Antibody Fv variants against phage regulatory protein CII

The target is phage regulatory protein CII (CP76) from Betaproteobacteria: MYQDQFEAIALAIADSGKPFKLVAAHVFPDMKPASAYARLKACCSAAGDQRLSLGHLLMLMQFCERYDPLYFLCDELGLRRPRKREPDDEHEDEAVKLVEVINQAADTMNRAVRAMEQLKVRGGIRAVA

The starting Fv, with its heavy (HC) and light (LC) chains each numbered sequentially, is: VH: QVQLQESGPGLVKPSETLSLTCTVSGFIDDPGWDHWVRQAPGKGLEWLGVIILGETTRYNTPFTSRLTISVDTSKNQFSLKLSSVTAADTAVYYCARMITVDSIHWGQGTLVTVSS VL: EIVLTQSPDFQSVTPKEKVTITCRASQSVNKYLHWYQQKPDQSPKLLIKHASTLMSGIPSRFSGSGSGTDFTLTINSLEAEDAATYYCQQTLQLPFTFGQGTKLEIK

Modelled complex:
Amino acid sequence: MYQDQFEAIALAIADSGKPFKLVAAHVFPDMKPASAYARLKACCSAAGDQRLSLGHLLMLMQFCERYDPLYFLCDELGLRRPRKREPDDEHEDEAVKLVEVINQAADTMNRAVRAMEQLKVRGGIRAVA
Amino acid sequence: QVQLQESGPGLVKPSETLSLTCTVSGFIDDPGWDHWVRQAPGKGLEWLGVIILGETTRYNTPFTSRLTISVDTSKNQFSLKLSSVTAADTAVYYCARMITVDSIHWGQGTLVTVSS
Amino acid sequence: EIVLTQSPDFQSVTPKEKVTITCRASQSVNKYLHWYQQKPDQSPKLLIKHASTLMSGIPSRFSGSGSGTDFTLTINSLEAEDAATYYCQQTLQLPFTFGQGTKLEIK
């Protein structure tokens, strides 16, 4: 459990294995390196007013491959921490959706077959010339 | 090459304050994460606390009331103060500077004995 | 706090034999588990980062595996110089914590 969001951000960077300056340059690519560094450092401190936007926070988590700020939010909101999606998770979801489509198609075909049988019992459908 | 060296009194009386300084040489960029770790004789490693990026301190739970970690950037030093010591605080004290978890530089360690 | 429990506490091993040391975390630490070697009167030395990545300069006889709560350090052919105490450490969250240590001696 994190003491605050600043701890979560700082830990994500430190445990990423990437130098702080490199993370800063990635998150703030339009800034000069020294300015990006200073801004990210300020965002890791409660002392100032500098804060990461949601977009910058997303870029940070993606680059660091650490999700500490997200886990901080989950903990504070009483939510379970999610697991990272694996490549196979999308295939499982797609398979479930395909099964549902197949079942719906089967139901549709069954209803059509019954309707055709009802028409045959009532004398069928004939072209009238 | 980064080198860390602990310094301070090797003997401290019970109830007094243990005070150590870590001097960092060979690299004066950012302070990074500056840790203190100790090891009682014949025992394992115990993480005490850290000062993050020269500003934010975090302490291990048993030490929150007694431990202060600080930085003197003009001297490229960071320090430990542990108040109200007892014989249980006798240990080798290590300082360490961490840029990332896999780029960490340790001091040599200094033995501090708490004895009346 | 996350408690790391190592097993065994102590092991006396014949040279050239395989040694296995385990570390169990009280909750998942993902891959943020590291192995340190400490020889008498020396500072800890990082051997393996992130469960399985061997640090530069560490002999290939050392390897690590695991994720989540169960981790293993393996020395495939013990050398005399490997006599030391080994610690696991988690860095998933503060406070950082170490296992209690595993002391290896040579028979």

All structures and changes in binding described here are computational predictions, not experimental observations.

Trial 1 combines HC D29W, HC R58K and LC T91R. In the starting design, HC D29 forms a salt bridge with target K21, HC R58 lies against target Q3 and pairs with D4 and E7, and LC T91 hydrogen-bonds to target D15. The predicted effect is negative, so the starting design remains the parent. The variant cannot be placed reliably on the target, and disruption of any of these polar contacts could be responsible.

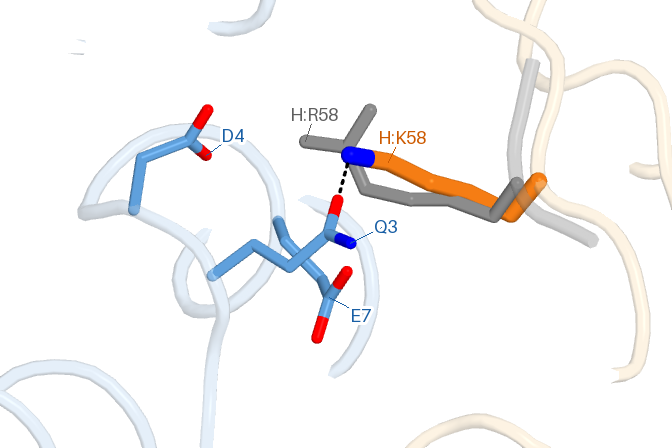
HC R58K near target Q3, D4 and E7, with the old side chain in gray, the new one in orange and target residues in blue. In every panel, a dashed line is a polar contact in that particular model; the text goes by what most predictions agree on, which may be fewer bonds.

Trial 2 introduces HC T100N and V101I in CDR-H3. The threonine rests on target G17 and K18, while the valine touches target D15 and shares a backbone hydrogen bond with A14. The modelled interface improves, and this variant becomes the parent. HC N100 contacts target A14 and G17, and HC I101 keeps both interactions of the valine. The slightly larger side chains may fit this helix end more closely, though their contributions cannot be separated.

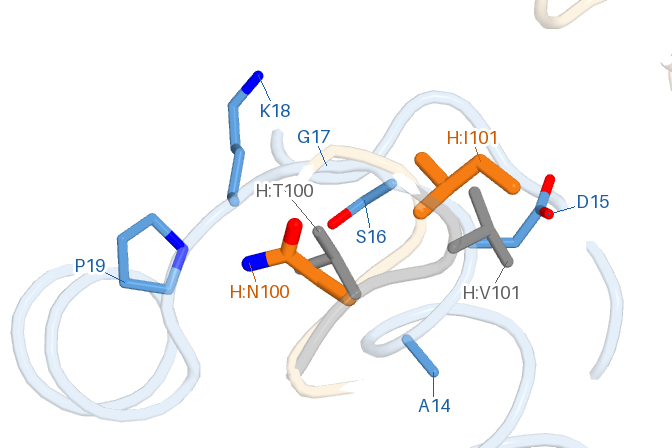
HC T100N and V101I beside target residues A14 through P19.

Trial 3 pairs HC W33F with LC L92N. The tryptophan covers target A10, L11 and A14, and the leucine's backbone hydrogen-bonds to target R66. By the model, the variant is less likely to bind, and it is set aside. HC F33 retains only target A14, which HC M98 now also touches, while LC N92 merely grazes the target and lacks the R66 bond. Either reduced hydrophobic coverage or the missing bond could account for the result.

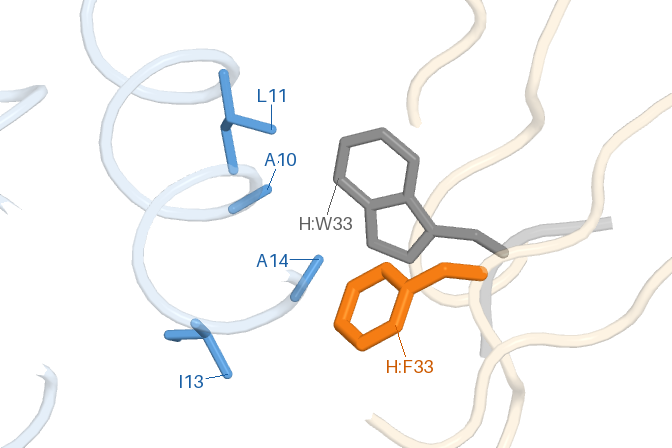
HC W33F with target A10, L11, I13 and A14.

Trial 4 makes HC G54N and S103R, at two positions without persistent target contact. The predicted effect is positive, and both mutations are carried forward. Neither new residue engages the target steadily, HC L53 loses contact with target C44, and HC R58 loses its salt bridge to target D4. The contacts do not explain the gain.

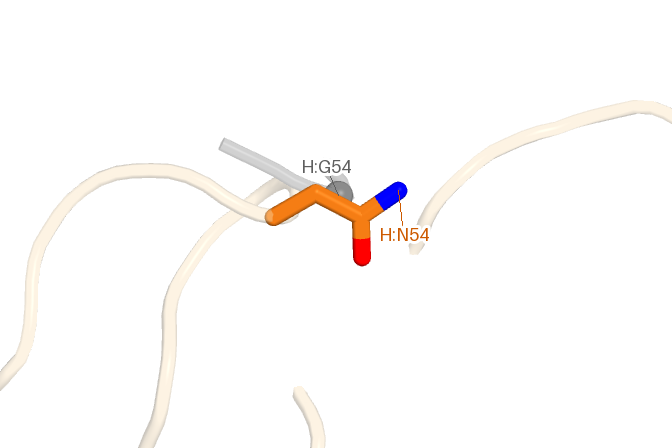
HC G54N, with no target residue near enough to be drawn.

Trial 5 tests HC N100E with LC H50Y and Q93I. HC N100 sits against target A14 and G17, LC H50 hydrogen-bonds to both the backbone and side chain of target D15, and LC Q93 only brushes target M1, L11 and R81. The model rates this variant far less likely to bind, and the parent is retained. No dependable binding geometry emerges. Plausibly, tyrosine cannot reproduce the histidine's bonds, or the added carboxylate is unfavorable near the acidic target D15.

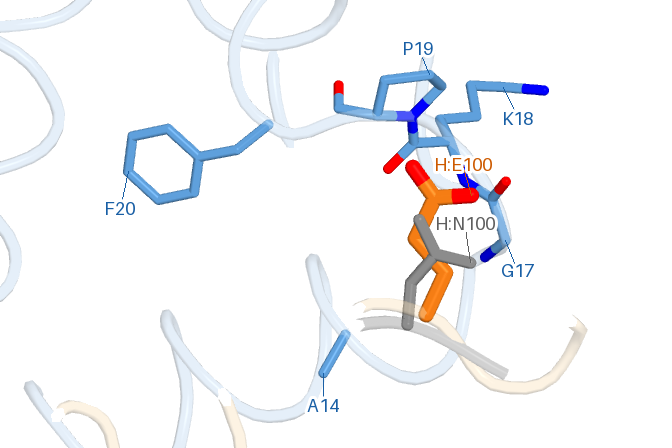
HC N100E, overlaid on the parent's pose, with target A14, G17, K18, P19 and F20.

In trial 6, HC T56H replaces a threonine that skims target Q3, and LC H34K replaces a histidine hydrogen-bonded to target D15. The modelled interface deteriorates sharply, and neither mutation is kept. HC H56 lightly touches target Q3 and E7, and LC K34 forms a salt bridge with target D15. HC P31 gains contact with target F20 and Y37, but HC D30 loses its hold on Y37 and HC N100 leaves target A14. The longer lysine may shift the fit at a cost exceeding the value of its salt bridge, although its effect is not isolated.

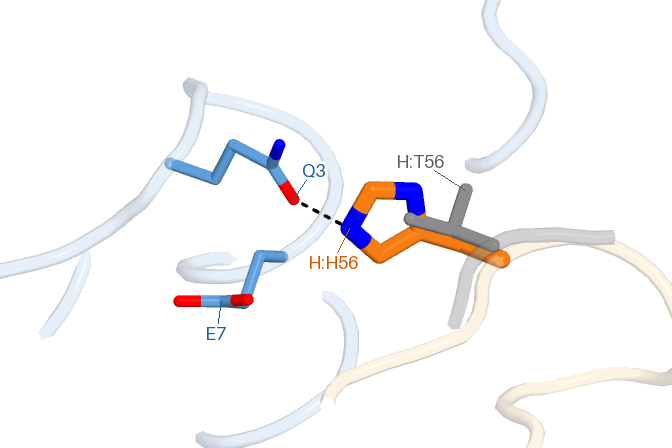
HC T56H beside target Q3 and E7.

Trial 7 combines HC G32V, W33F and T56S. The glycine has no stable target contact, the tryptophan spans target A10, L11 and A14, and the threonine just reaches target Q3. This variant is more likely to bind, by the model, and replaces the parent. HC V32 and S56 engage the target no more than their predecessors, but HC F33 now covers all three hydrophobic residues. HC P31, I52 and L53 gain contacts with target F20, E7 and A10, respectively, while HC D30 stops packing against target Y37. Comparison with trial 3 suggests that phenylalanine's fit depends on the accompanying mutations, perhaps through the shape of CDR-H1.

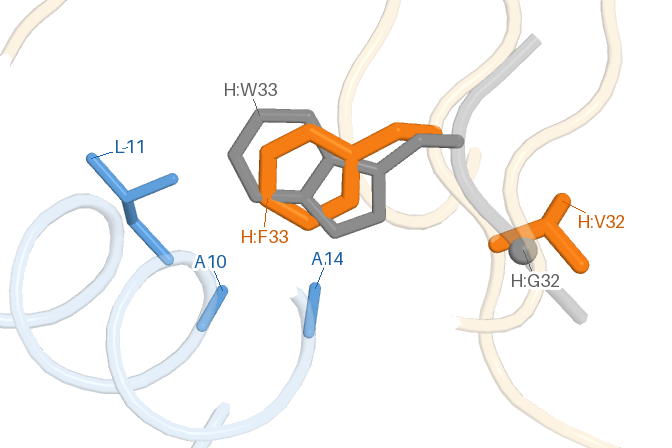
HC W33F and G32V with target A10, L11 and A14.

Trial 8 introduces HC N100T with LC N30F and F96W. In the parent, HC N100 touches target A14 and G17, LC N30 hydrogen-bonds to target Y71, and LC F96 lies on target L11. The predicted effect is strongly negative, so the parent stands. HC T100 keeps only target G17, LC F30 hardly reaches Y71, and LC W96 presses against target D15. LC H50 and T91 each lose a hydrogen bond to D15, and LC L94 separates from target E7. The bulky indole may crowd the polar network around that aspartate.

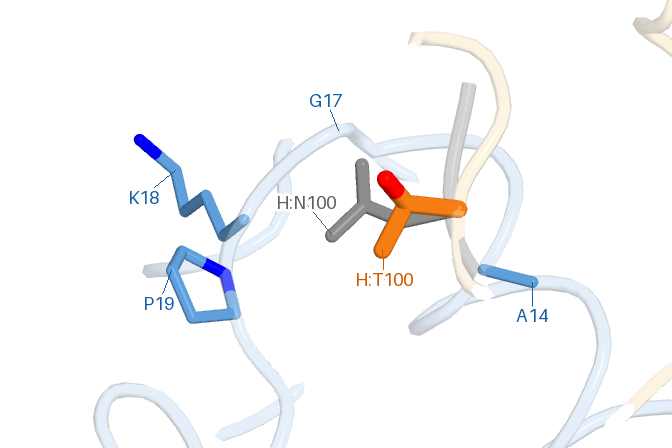
HC N100T near target A14, G17, K18 and P19.

Trial 9 makes HC I101F and D102N. The isoleucine contacts target D15 and bonds through its backbone to A14, and the aspartate rests on target G17. Binding becomes much less likely, by the model, and the variant is dropped. Its placement is too uncertain to assign contacts, but a rigid aromatic ring may not fit where the two backbones approach so closely.

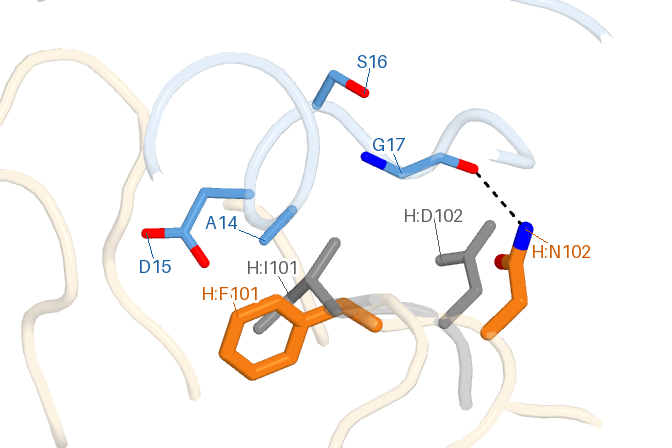
HC I101F and D102N with target A14, D15, S16 and G17.

Trial 10 changes CDR-L3 through LC L92F and L94I. The first leucine makes a backbone hydrogen bond to target R66, and the second leans on target E7. The predicted effect is roughly neutral, leaving the parent in place. Both interactions persist, and LC F92 also meets target Y71, while LC N30 loses its hydrogen bond to that tyrosine. The gain and loss may offset each other.

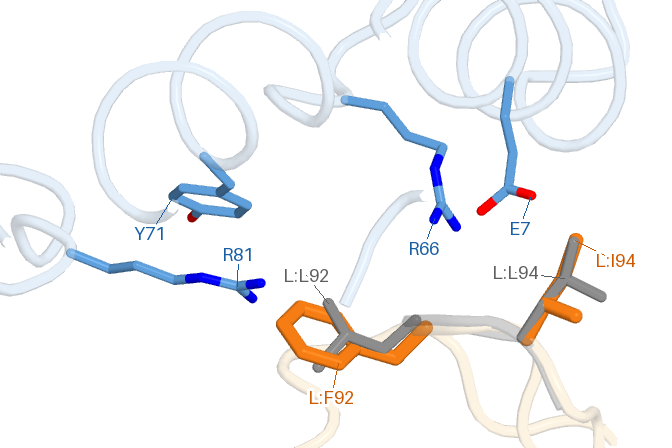
LC L92F and L94I with target E7, R66, Y71 and R81.

Trial 11 pairs HC L53D with D102N, replacing residues that touch target A10 and G17, respectively. The variant is about as likely to bind as the parent, by the model, and is not adopted. HC D53 makes no lasting contact, whereas HC N102 stays on target G17 and adds a hydrogen bond to its backbone. HC D30 gains a backbone bond to target Y37, but HC P31, I52 and E55 lose packing against target K41, E7 and S45. New hydrogen bonds may compensate for looser packing. The tolerance of HC D102N here points to HC I101F as the likelier problem in trial 9.

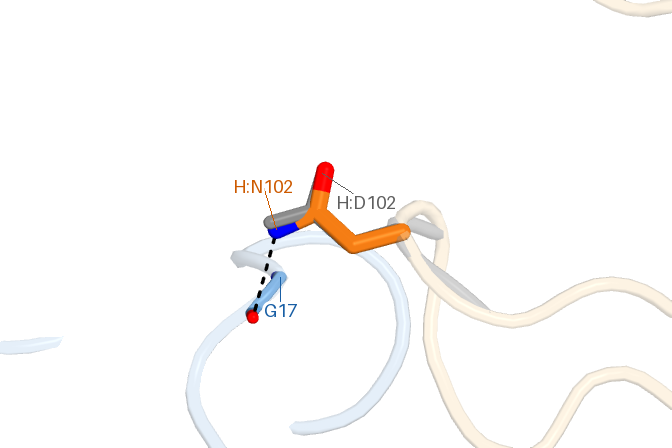
HC D102N beside target G17.

Trial 12 tests LC H34Y and L94Y, where the histidine hydrogen-bonds to target D15 and the leucine contacts target E7. The modelled interface deteriorates markedly, and the parent is kept. Both tyrosines preserve those interactions, and LC Q93 gains a hydrogen bond to target R81, but LC N30 loses its bond to target Y71 and LC H50 its packing against target S16. These modest changes explain so large a decline poorly, though the bigger rings may strain the fit.

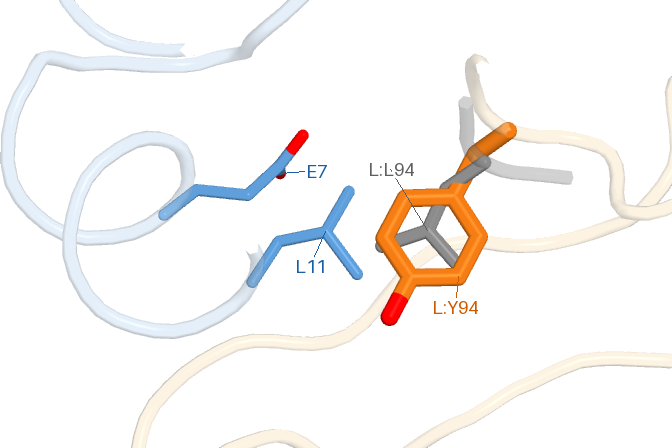
LC L94Y near target E7 and L11.

Trial 13 combines LC N30F and L92F. The asparagine hydrogen-bonds to target Y71, and the leucine's backbone to target R66. The pair has a negative predicted effect and is discarded. LC F92 keeps the backbone bond and lies against Y71, which LC F30 only grazes, and LC H50 loses a hydrogen bond to target D15. Since LC L92F is tolerated in trial 10, LC N30F is the more probable liability, alone or by competing with the other ring.

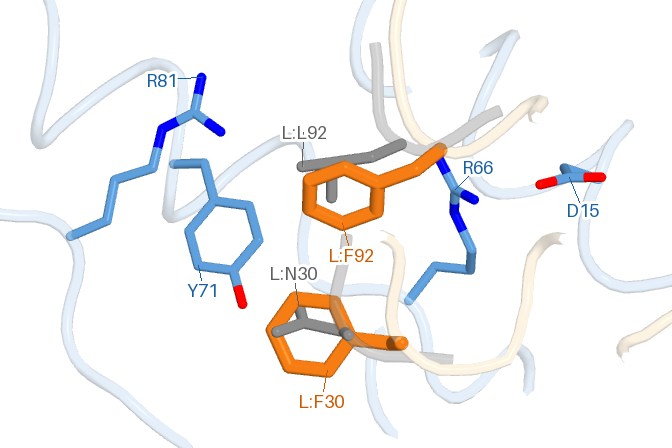
LC L92F and N30F with target D15, R66, Y71 and R81.

Trial 14 introduces HC F33I and S56I with LC L92F. HC F33 covers target A10, L11 and A14, HC S56 brushes target Q3, and LC L92 bonds through its backbone to target R66. The predicted effect is large and negative, and the parent is unchanged. HC I56 now contacts target Q3, F6 and E7, and LC F92 again meets target Y71 as LC N30 loses its bond there. HC I33 reaches only target A14, and LC F96 leaves target L11, although HC M98 and LC L94 gain contact with these two residues. The likeliest cause is that isoleucine cannot span the hydrophobic patch as an aromatic ring can.

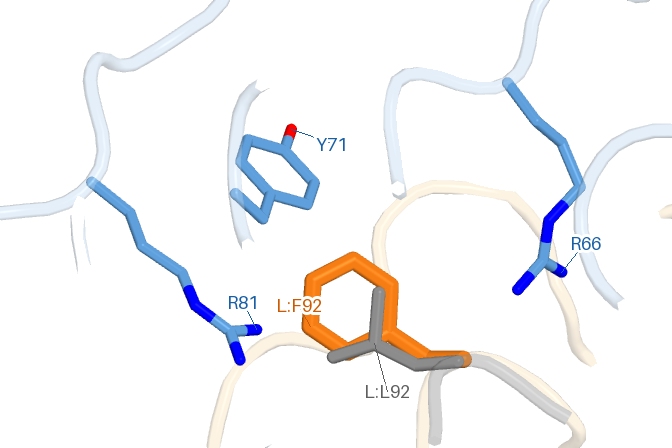
LC L92F beside target R66, Y71 and R81.

The best design overall comes from trial 7 and is far more likely to bind than the starting design, by the model. It carries HC G32V, W33F, G54N, T56S, T100N, V101I and S103R, with the LC unchanged: VH: QVQLQESGPGLVKPSETLSLTCTVSGFIDDPVFDHWVRQAPGKGLEWLGVIILNESTRYNTPFTSRLTISVDTSKNQFSLKLSSVTAADTAVYYCARMINIDRIHWGQGTLVTVSS VL: EIVLTQSPDFQSVTPKEKVTITCRASQSVNKYLHWYQQKPDQSPKLLIKHASTLMSGIPSRFSGSGSGTDFTLTINSLEAEDAATYYCQQTLQLPFTFGQGTKLEIK

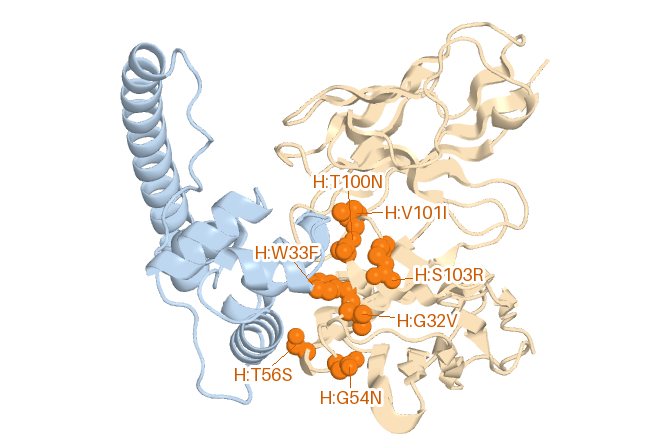
The final complex, with the target in pale blue, the binder in pale orange and side chains that differ from the start as orange spheres.

Against this target, the predictions favor hydrophobic coverage beside a closely fitted polar network. An aromatic residue at HC 33 covers target A10, L11 and A14, supported by LC F96, while LC H34, H50 and T91 hydrogen-bond to target D15. In CDR-H3, the favored pair is a neutral asparagine at HC 100 and an aliphatic isoleucine at HC 101, whose backbone bonds to target A14. Around this core, HC R58 pairs with target E7, LC N30 bonds to target Y71, and the LC 92 backbone bonds to target R66 with either leucine or phenylalanine present. HC 53 and 102 appear more permissive. Although no mutation is tested alone, the predictions argue against bulkier or newly charged side chains around target D15, isoleucine at HC 33 and phenylalanine at LC 30, even in variants that gain contacts elsewhere.